Engineer: The target is an SH3 domain-containing protein from Lutimaribacter, and the site combines an exposed strand edge, nonpolar patches and charges of both signs. How does a 73-residue minibinder satisfy all three? Here are the sequences.

Target: MLRCWMAVGLMLAGPAMADPFRVTGVAADDFLNVRAGPSTRFEVVAQLPNGSGGLSKEVCALVKPAPDAANRADLPEWCAISQGGAILGWVNARYLSPDSGAPADLPLMRGFRGDDDPCRLVGESAATVNYLDHTRWLVGCPAGSAGLAEILEEFGGDEVDRIGGYVLISVPGAE

Starting binder: MKKEVEIVDILPEKKGDYLENKVEVIYKDGKIKRMKFIKGGDSDDDDEDVKVIKSKSRKSFSKFVNELKKFIQ

The predicted pose of the binder on its target:
């Protein structure tokens, strides 16, 4: 019990790019609703399948589900999240788990299709150097992210690896 | 050192063609701060002791997240 509250307080203080999170606890035929605000009163703006990765917590709070006073010990925690650096919205934090398999240093750069693209250009590191080609882009899409299929199908990308919560795709391009 | 937040209450309200998120932040020391985030128009609200943040976009939840982060901290 004490470990849960300490993680919220300590981790938010230091690591803006701390450990990534993954969606857990969602049935295989269901989705985690991502909402415009931190309760079920807010509209759904996106959905994430179970196992979606590359998530970061931007801000978290204990939130009243309704206007009446509630027992503080039972208030749900909601977090605003980003995926691949793009803010998606708010989720109930009970569906977020640390992604212990994610590499500590996957060099994510700007969005491939624009600033809000969860798919990012990927730079050079020990983990990525063998996939870099000056005639192609190396793109990392979080697993379960919107538009991953487009990179493979419409941009002609070839999946070359999976590192942590990211699918790495070599995309022809350079003209 | 940041003040410790105990509860954040956020209530959405549709007012005709604009949307309003009413925010109440309750700190562990009992202090309360209030903010309104207004989407899609100009509200005529100038209430006391409430920080009002306006956005012309009706779908500006990213701006809401960023403003809330600043407001809580």

Analyst: It begins by pairing its first strand with target Leu62 and laying its helix against target Ile87 and Trp90. All structures and outcomes here are computed, not measured. Each design is made from, and compared with, the best so far, the incumbent.

Engineer: What happens with Val8→Asp in the binder's first strand, plus Ser62→Trp and Lys69→Glu in its helix?

Analyst: The design is inferior by the score, with no reliable pose. Val8 originally packs against target Ala61, and Lys69 forms a salt bridge with target Glu58. Acids plausibly suit neither spot, though the bulky tryptophan replacing serine beside target Ile87 could also matter.

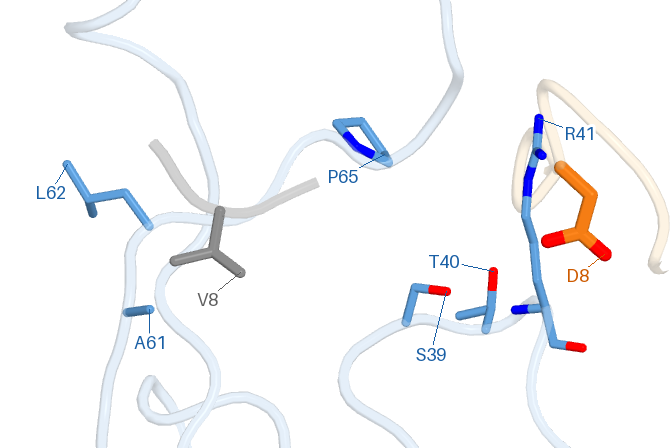
Val8→Asp overlaid on the earlier pose near target Ala61 and Leu62, with the old side chain gray, the new orange and the target blue. Throughout, dashed lines are the polar contacts of just the one model drawn; only those that persist from model to model count as bonds in the text.

Engineer: And Asp9→Ser and Pro12→Leu in that strand, with Lys69→Ser?

Analyst: These are expected to hurt, and the binder cannot be placed confidently. In the incumbent, Asp9 meets target Lys64, and Pro12 rests on target Arg41 and Phe42. Serine cannot keep Lys69's salt bridge, but its share of the blame is unknown.

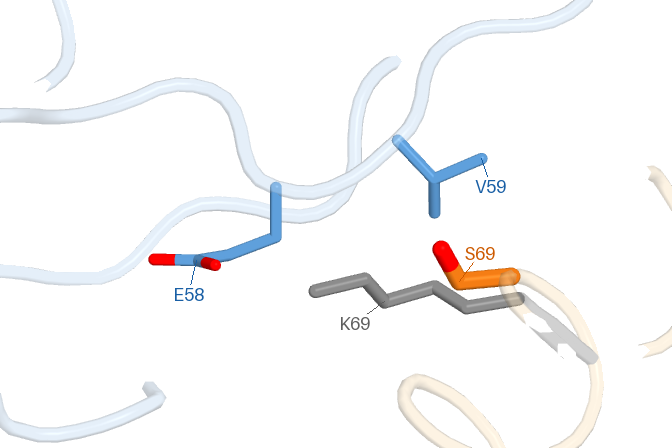
Lys69→Ser beside target Glu58 and Val59.

Engineer: How about Leu11→Phe in the strand and Ile72→Ala in the helix?

Analyst: The pair is inferior by the score, again without a dependable pose. The original residues only graze target Arg41 and Val59, respectively, so contacts explain little.

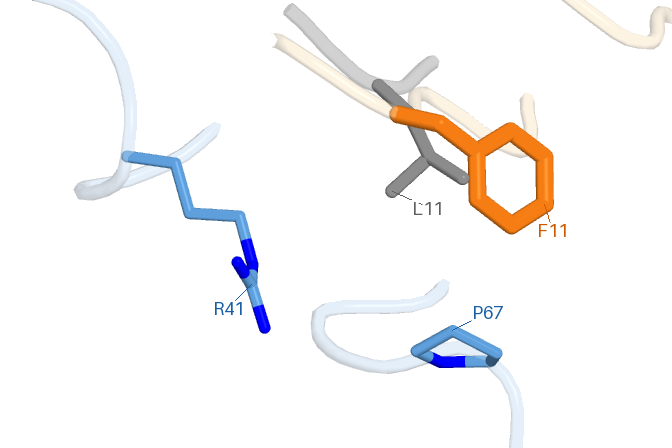
Leu11→Phe near target Arg41 and Pro67.

Engineer: What about Leu19→Met in the second strand, Ser57→Gly in a loop and Phe61→Val in the helix?

Analyst: This design is far superior by the score and becomes the incumbent. Phe61 spanned target Ala36, Val45, Leu88 and Gly89, whereas valine keeps only Ala36. Met19 gains a contact with target Phe42, and position 57 stays uninvolved. The pose shifts, letting binder Asp9 pair with target Arg72 and binder Ile10 pack on target Ala61. Removing the ring may let the binder settle better, but no substitution is tested alone.

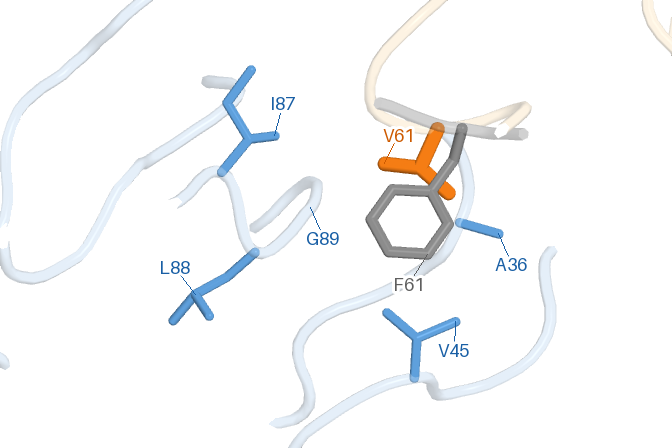
Phe61→Val among target Ala36, Val45, Leu88 and Gly89.

Engineer: From there, what do Leu11→Met and Lys69→Arg do?

Analyst: They are expected to hurt. Methionine retains leucine's packing on target Lys64, Ala66 and Pro67, and arginine retains the bridge to target Glu58. Binder Asp9 loses touch with target Leu62, which hardly accounts for the result.

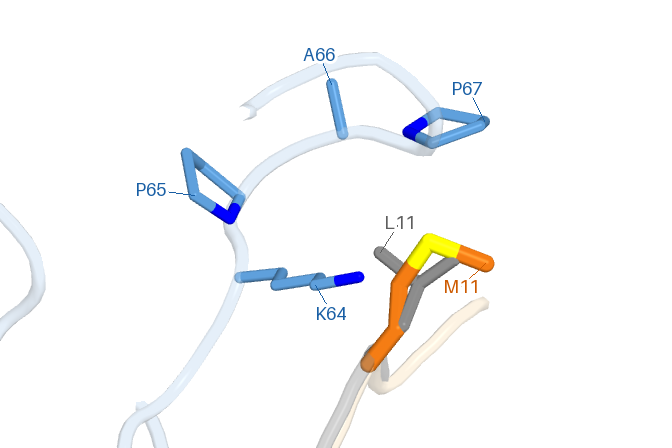
Leu11→Met alongside target Lys64, Ala66 and Pro67.

Engineer: And Val61→Ile with Phe64→Leu, both helical?

Analyst: By the score, that is far inferior. Isoleucine reaches target Val45 as well as Ala36, but leucine barely brushes the target Trp90 that Phe64 packed against. The pose moves, and binder Asp9 loses target Arg72. Extra bulk at 61, the missing ring at 64, or both may be responsible.

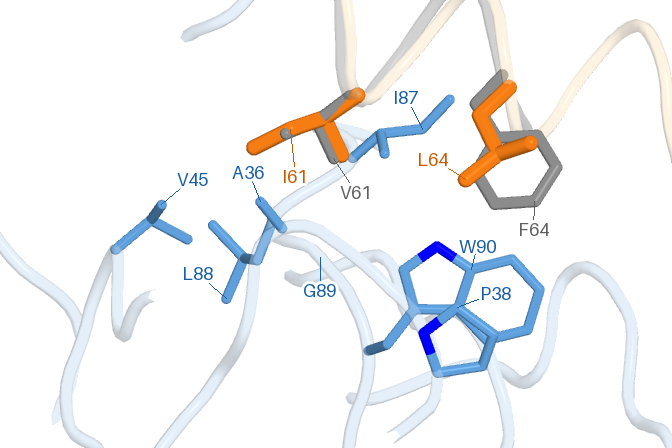
Val61→Ile and Phe64→Leu near target Ala36, Val45 and Trp90.

Engineer: How do Ile7→Ser in the first strand and Lys63→Glu in the helix fare?

Analyst: They are expected to help, and both pass into the new incumbent. Ile7 packed on target Arg72, which serine scarcely reaches, and neither residue at 63 contacts the target steadily. Binder Lys14 gains target Phe42, while binder Asp9 and Glu24 lose salt bridges to target Lys64. A small polar residue may suit the arginine's surroundings, but the contacts leave the gain unexplained.

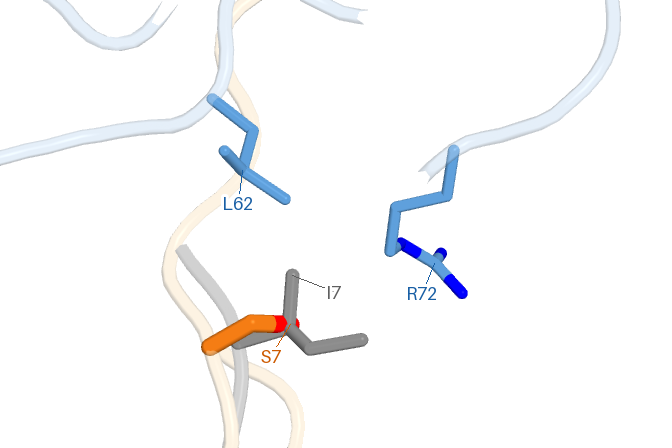
Ile7→Ser near target Leu62 and Arg72.

Engineer: Next, Lys59→Leu in a loop, with Leu68→Tyr and Lys69→Arg in the helix?

Analyst: The result is far inferior by the score. Position 59 loses a faint contact with target Asp116. Tyrosine still meets target Val59 and Trp90, and arginine still bridges to target Glu58. However, the pose shifts, breaking binder Ile10's backbone bond to target Leu62 and binder Asp9's bridge to target Arg72. The larger ring may be pushing the strand out of register.

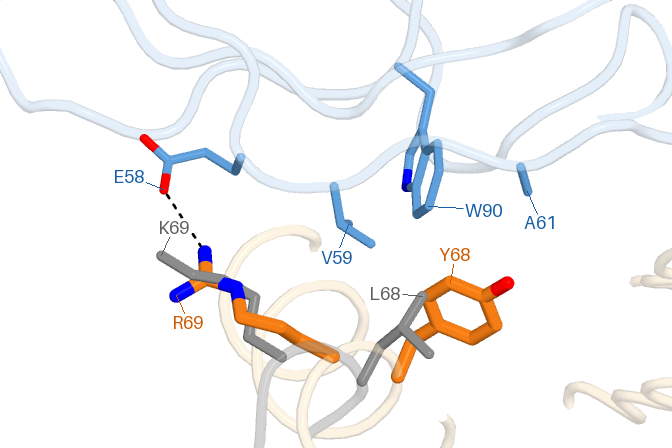
Leu68→Tyr and Lys69→Arg facing target Glu58, Val59 and Trp90.

Engineer: What of Ser7→Met, Pro12→Ala and Phe64→Asp?

Analyst: Expect these to hurt greatly. Methionine adds packing on target Leu62 and Arg72, but alanine abandons proline's contacts with target Pro38, Phe42 and Val63, and aspartate leaves target Trp90. Losing two nonpolar contact patches probably outweighs the addition.

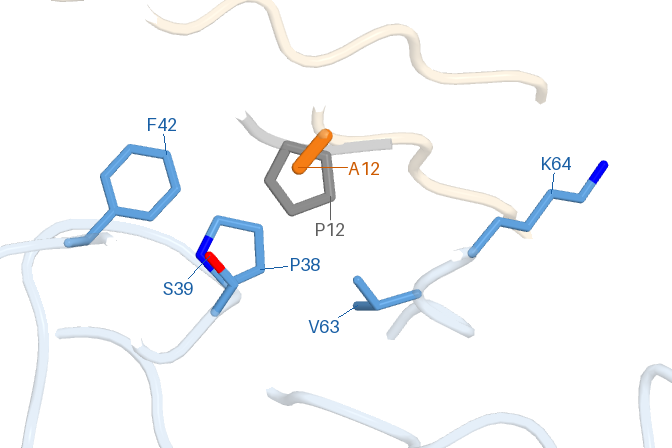
Pro12→Ala near target Pro38, Phe42, Val63 and Lys64.

Engineer: Suppose the helix takes Phe64→Tyr and Lys69→Gly?

Analyst: That design is far inferior by the score. Tyrosine preserves the contact with target Trp90, although binder Ile10 loses it. Glycine gives up the bridge to target Glu58 and tends to destabilize helices. It is a reasonable suspect, but tyrosine's hydroxyl is not cleared.

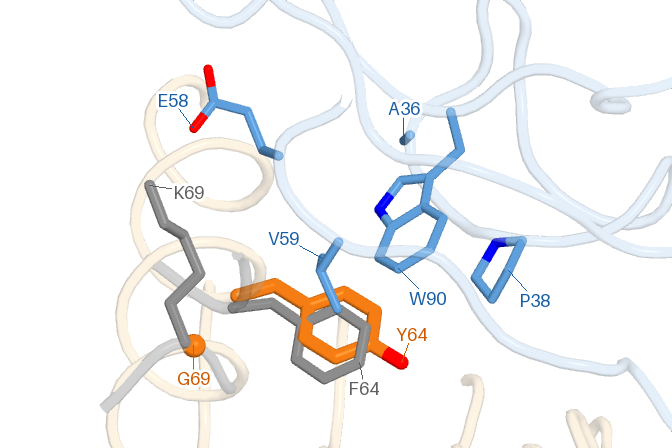
Phe64→Tyr and Lys69→Gly with target Glu58, Val59 and Trp90.

Engineer: And Ile10→Phe in the strand with Ile72→Phe in the helix?

Analyst: They are expected to hurt badly. Phe72 packs on target Val59 and Ala61, where isoleucine had only a glancing contact. Phe10 keeps target Pro38 but trades Ala61 and Trp90 for Phe42 and Val63. In the shifted pose, it loses isoleucine's backbone bonds to target Leu62 and Lys64, suggesting that the added bulk disrupts strand pairing.

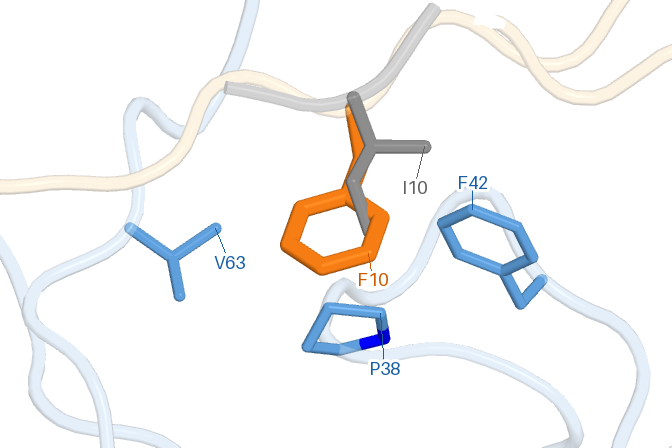
Ile10→Phe near target Pro38, Phe42 and Val63, with the old binder overlaid on the new pose.

Engineer: What about Glu48→Asp and Lys59→Pro, both in loops?

Analyst: The score rates this design inferior. Position 48 makes no steady contact either way, and proline drops lysine's marginal contact with target Asp116. Binder Lys14 loses target Phe42, while binder Glu24 regains target Lys64. No clear cause emerges.

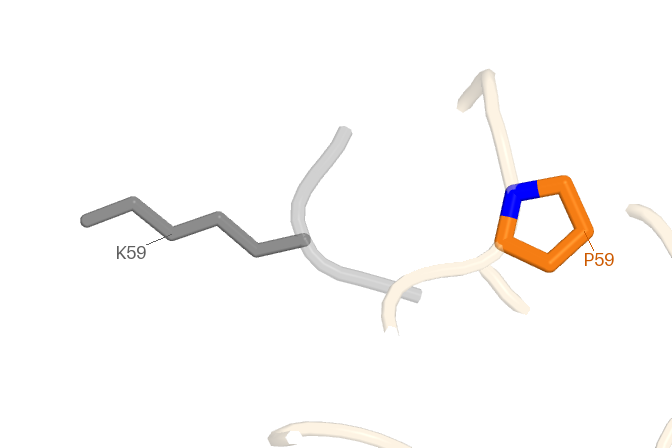
Lys59→Pro with the old binder overlaid on the new pose and no target residue close enough to draw.

Engineer: And Ile26→Asp in the second strand, with Leu68→Asp?

Analyst: That is far inferior by the score, and no trustworthy pose remains. Ile26 only skims target Arg72, but Leu68 covers target Val59 and Trp90, a nonpolar patch likely to disfavor a carboxylate.

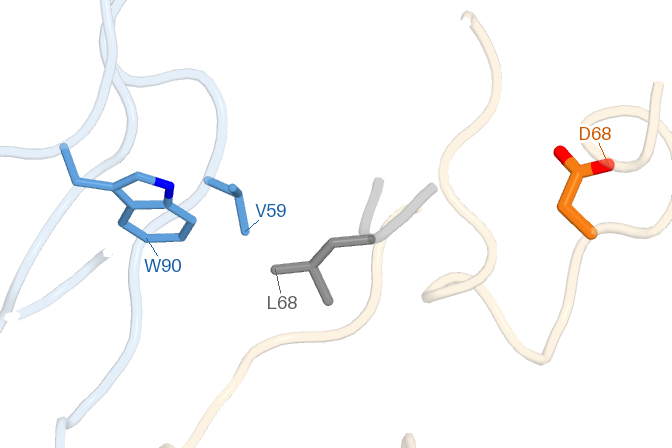
Leu68→Asp overlaid on the earlier pose beside target Val59 and Trp90.

Engineer: How about Ile26→Lys, with Lys54→Ser in the fourth strand?

Analyst: These are expected to hurt considerably. The binder adopts a different pose, with neither new residue steadily touching the target. Since the old ones contributed little direct contact, Ile26 may matter for the binder's own fold, which would fit both charged replacements.

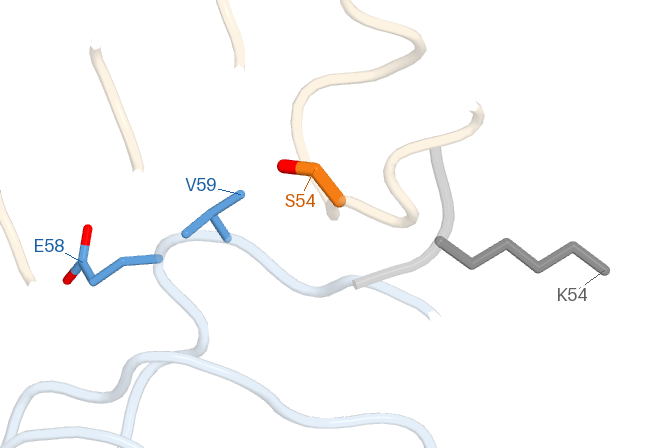
Lys54→Ser with target Glu58 and Val59, the old binder overlaid on the new pose.

Engineer: What follows from Lys14→Asp in the first strand, Met19→Leu and Val61→Pro?

Analyst: The combination is inferior by the score. Lys14 lay against target Arg41 and Phe42, whereas the shorter aspartate only grazes Arg41. Leu19 keeps target Phe42, and Pro61 adds target Gly89 to Ala36. Lost packing at 14 or proline's effect on the helix could explain it.

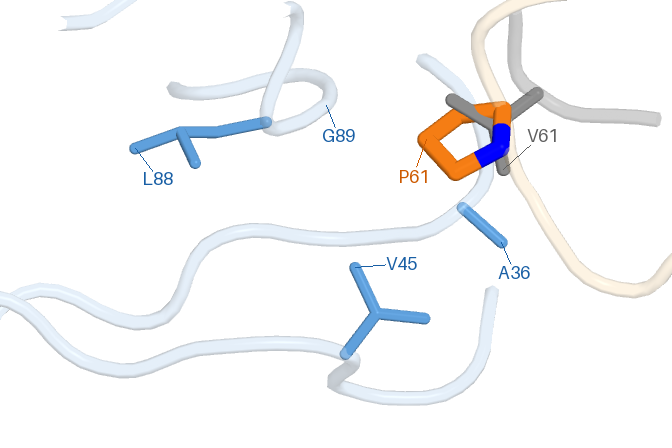
Val61→Pro near target Ala36, Val45, Leu88 and Gly89.

Engineer: Which design stands best overall?

Analyst: It carries Ile7→Ser, Leu19→Met, Ser57→Gly, Phe61→Val and Lys63→Glu. It is far superior to the start by the score, with a confidently predicted interface.

Final binder: MKKEVESVDILPEKKGDYMENKVEVIYKDGKIKRMKFIKGGDSDDDDEDVKVIKSKGRKSVSEFVNELKKFIQ

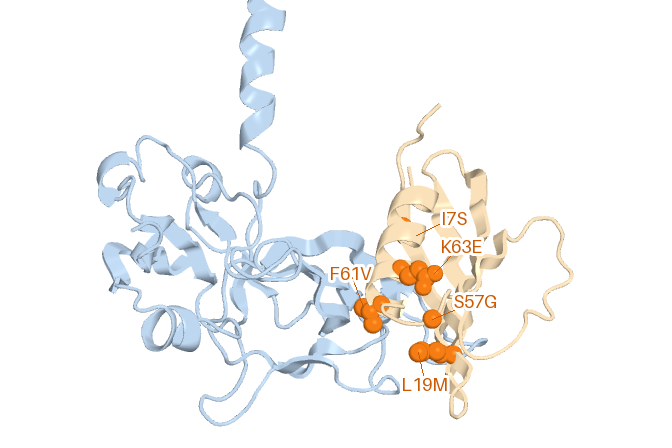
The final complex, with the target pale blue, the binder pale orange and substituted side chains as orange spheres.

Engineer: So what does this target want?

Analyst: The predictions favor a binder strand whose Val8 and Ile10 pair through the backbone with the target edge at Leu62 and Lys64, and whose Asp9 bridges to target Arg72. Binder Leu11 supplies nonpolar packing on target Ala66 and Pro67, while binder Pro12, Lys14 and Met19 gather around target Phe42.

On the helix, they favor compact Val61 against target Ala36, aromatic Phe64 and aliphatic Val65 and Leu68 around target Trp90, and positive Lys69 facing target Glu58. They argue against bulkier residues at binder positions 10, 61 and 68, and against charges at 26, 64 and 68. Because the substitutions come in groups, these preferences remain inferences.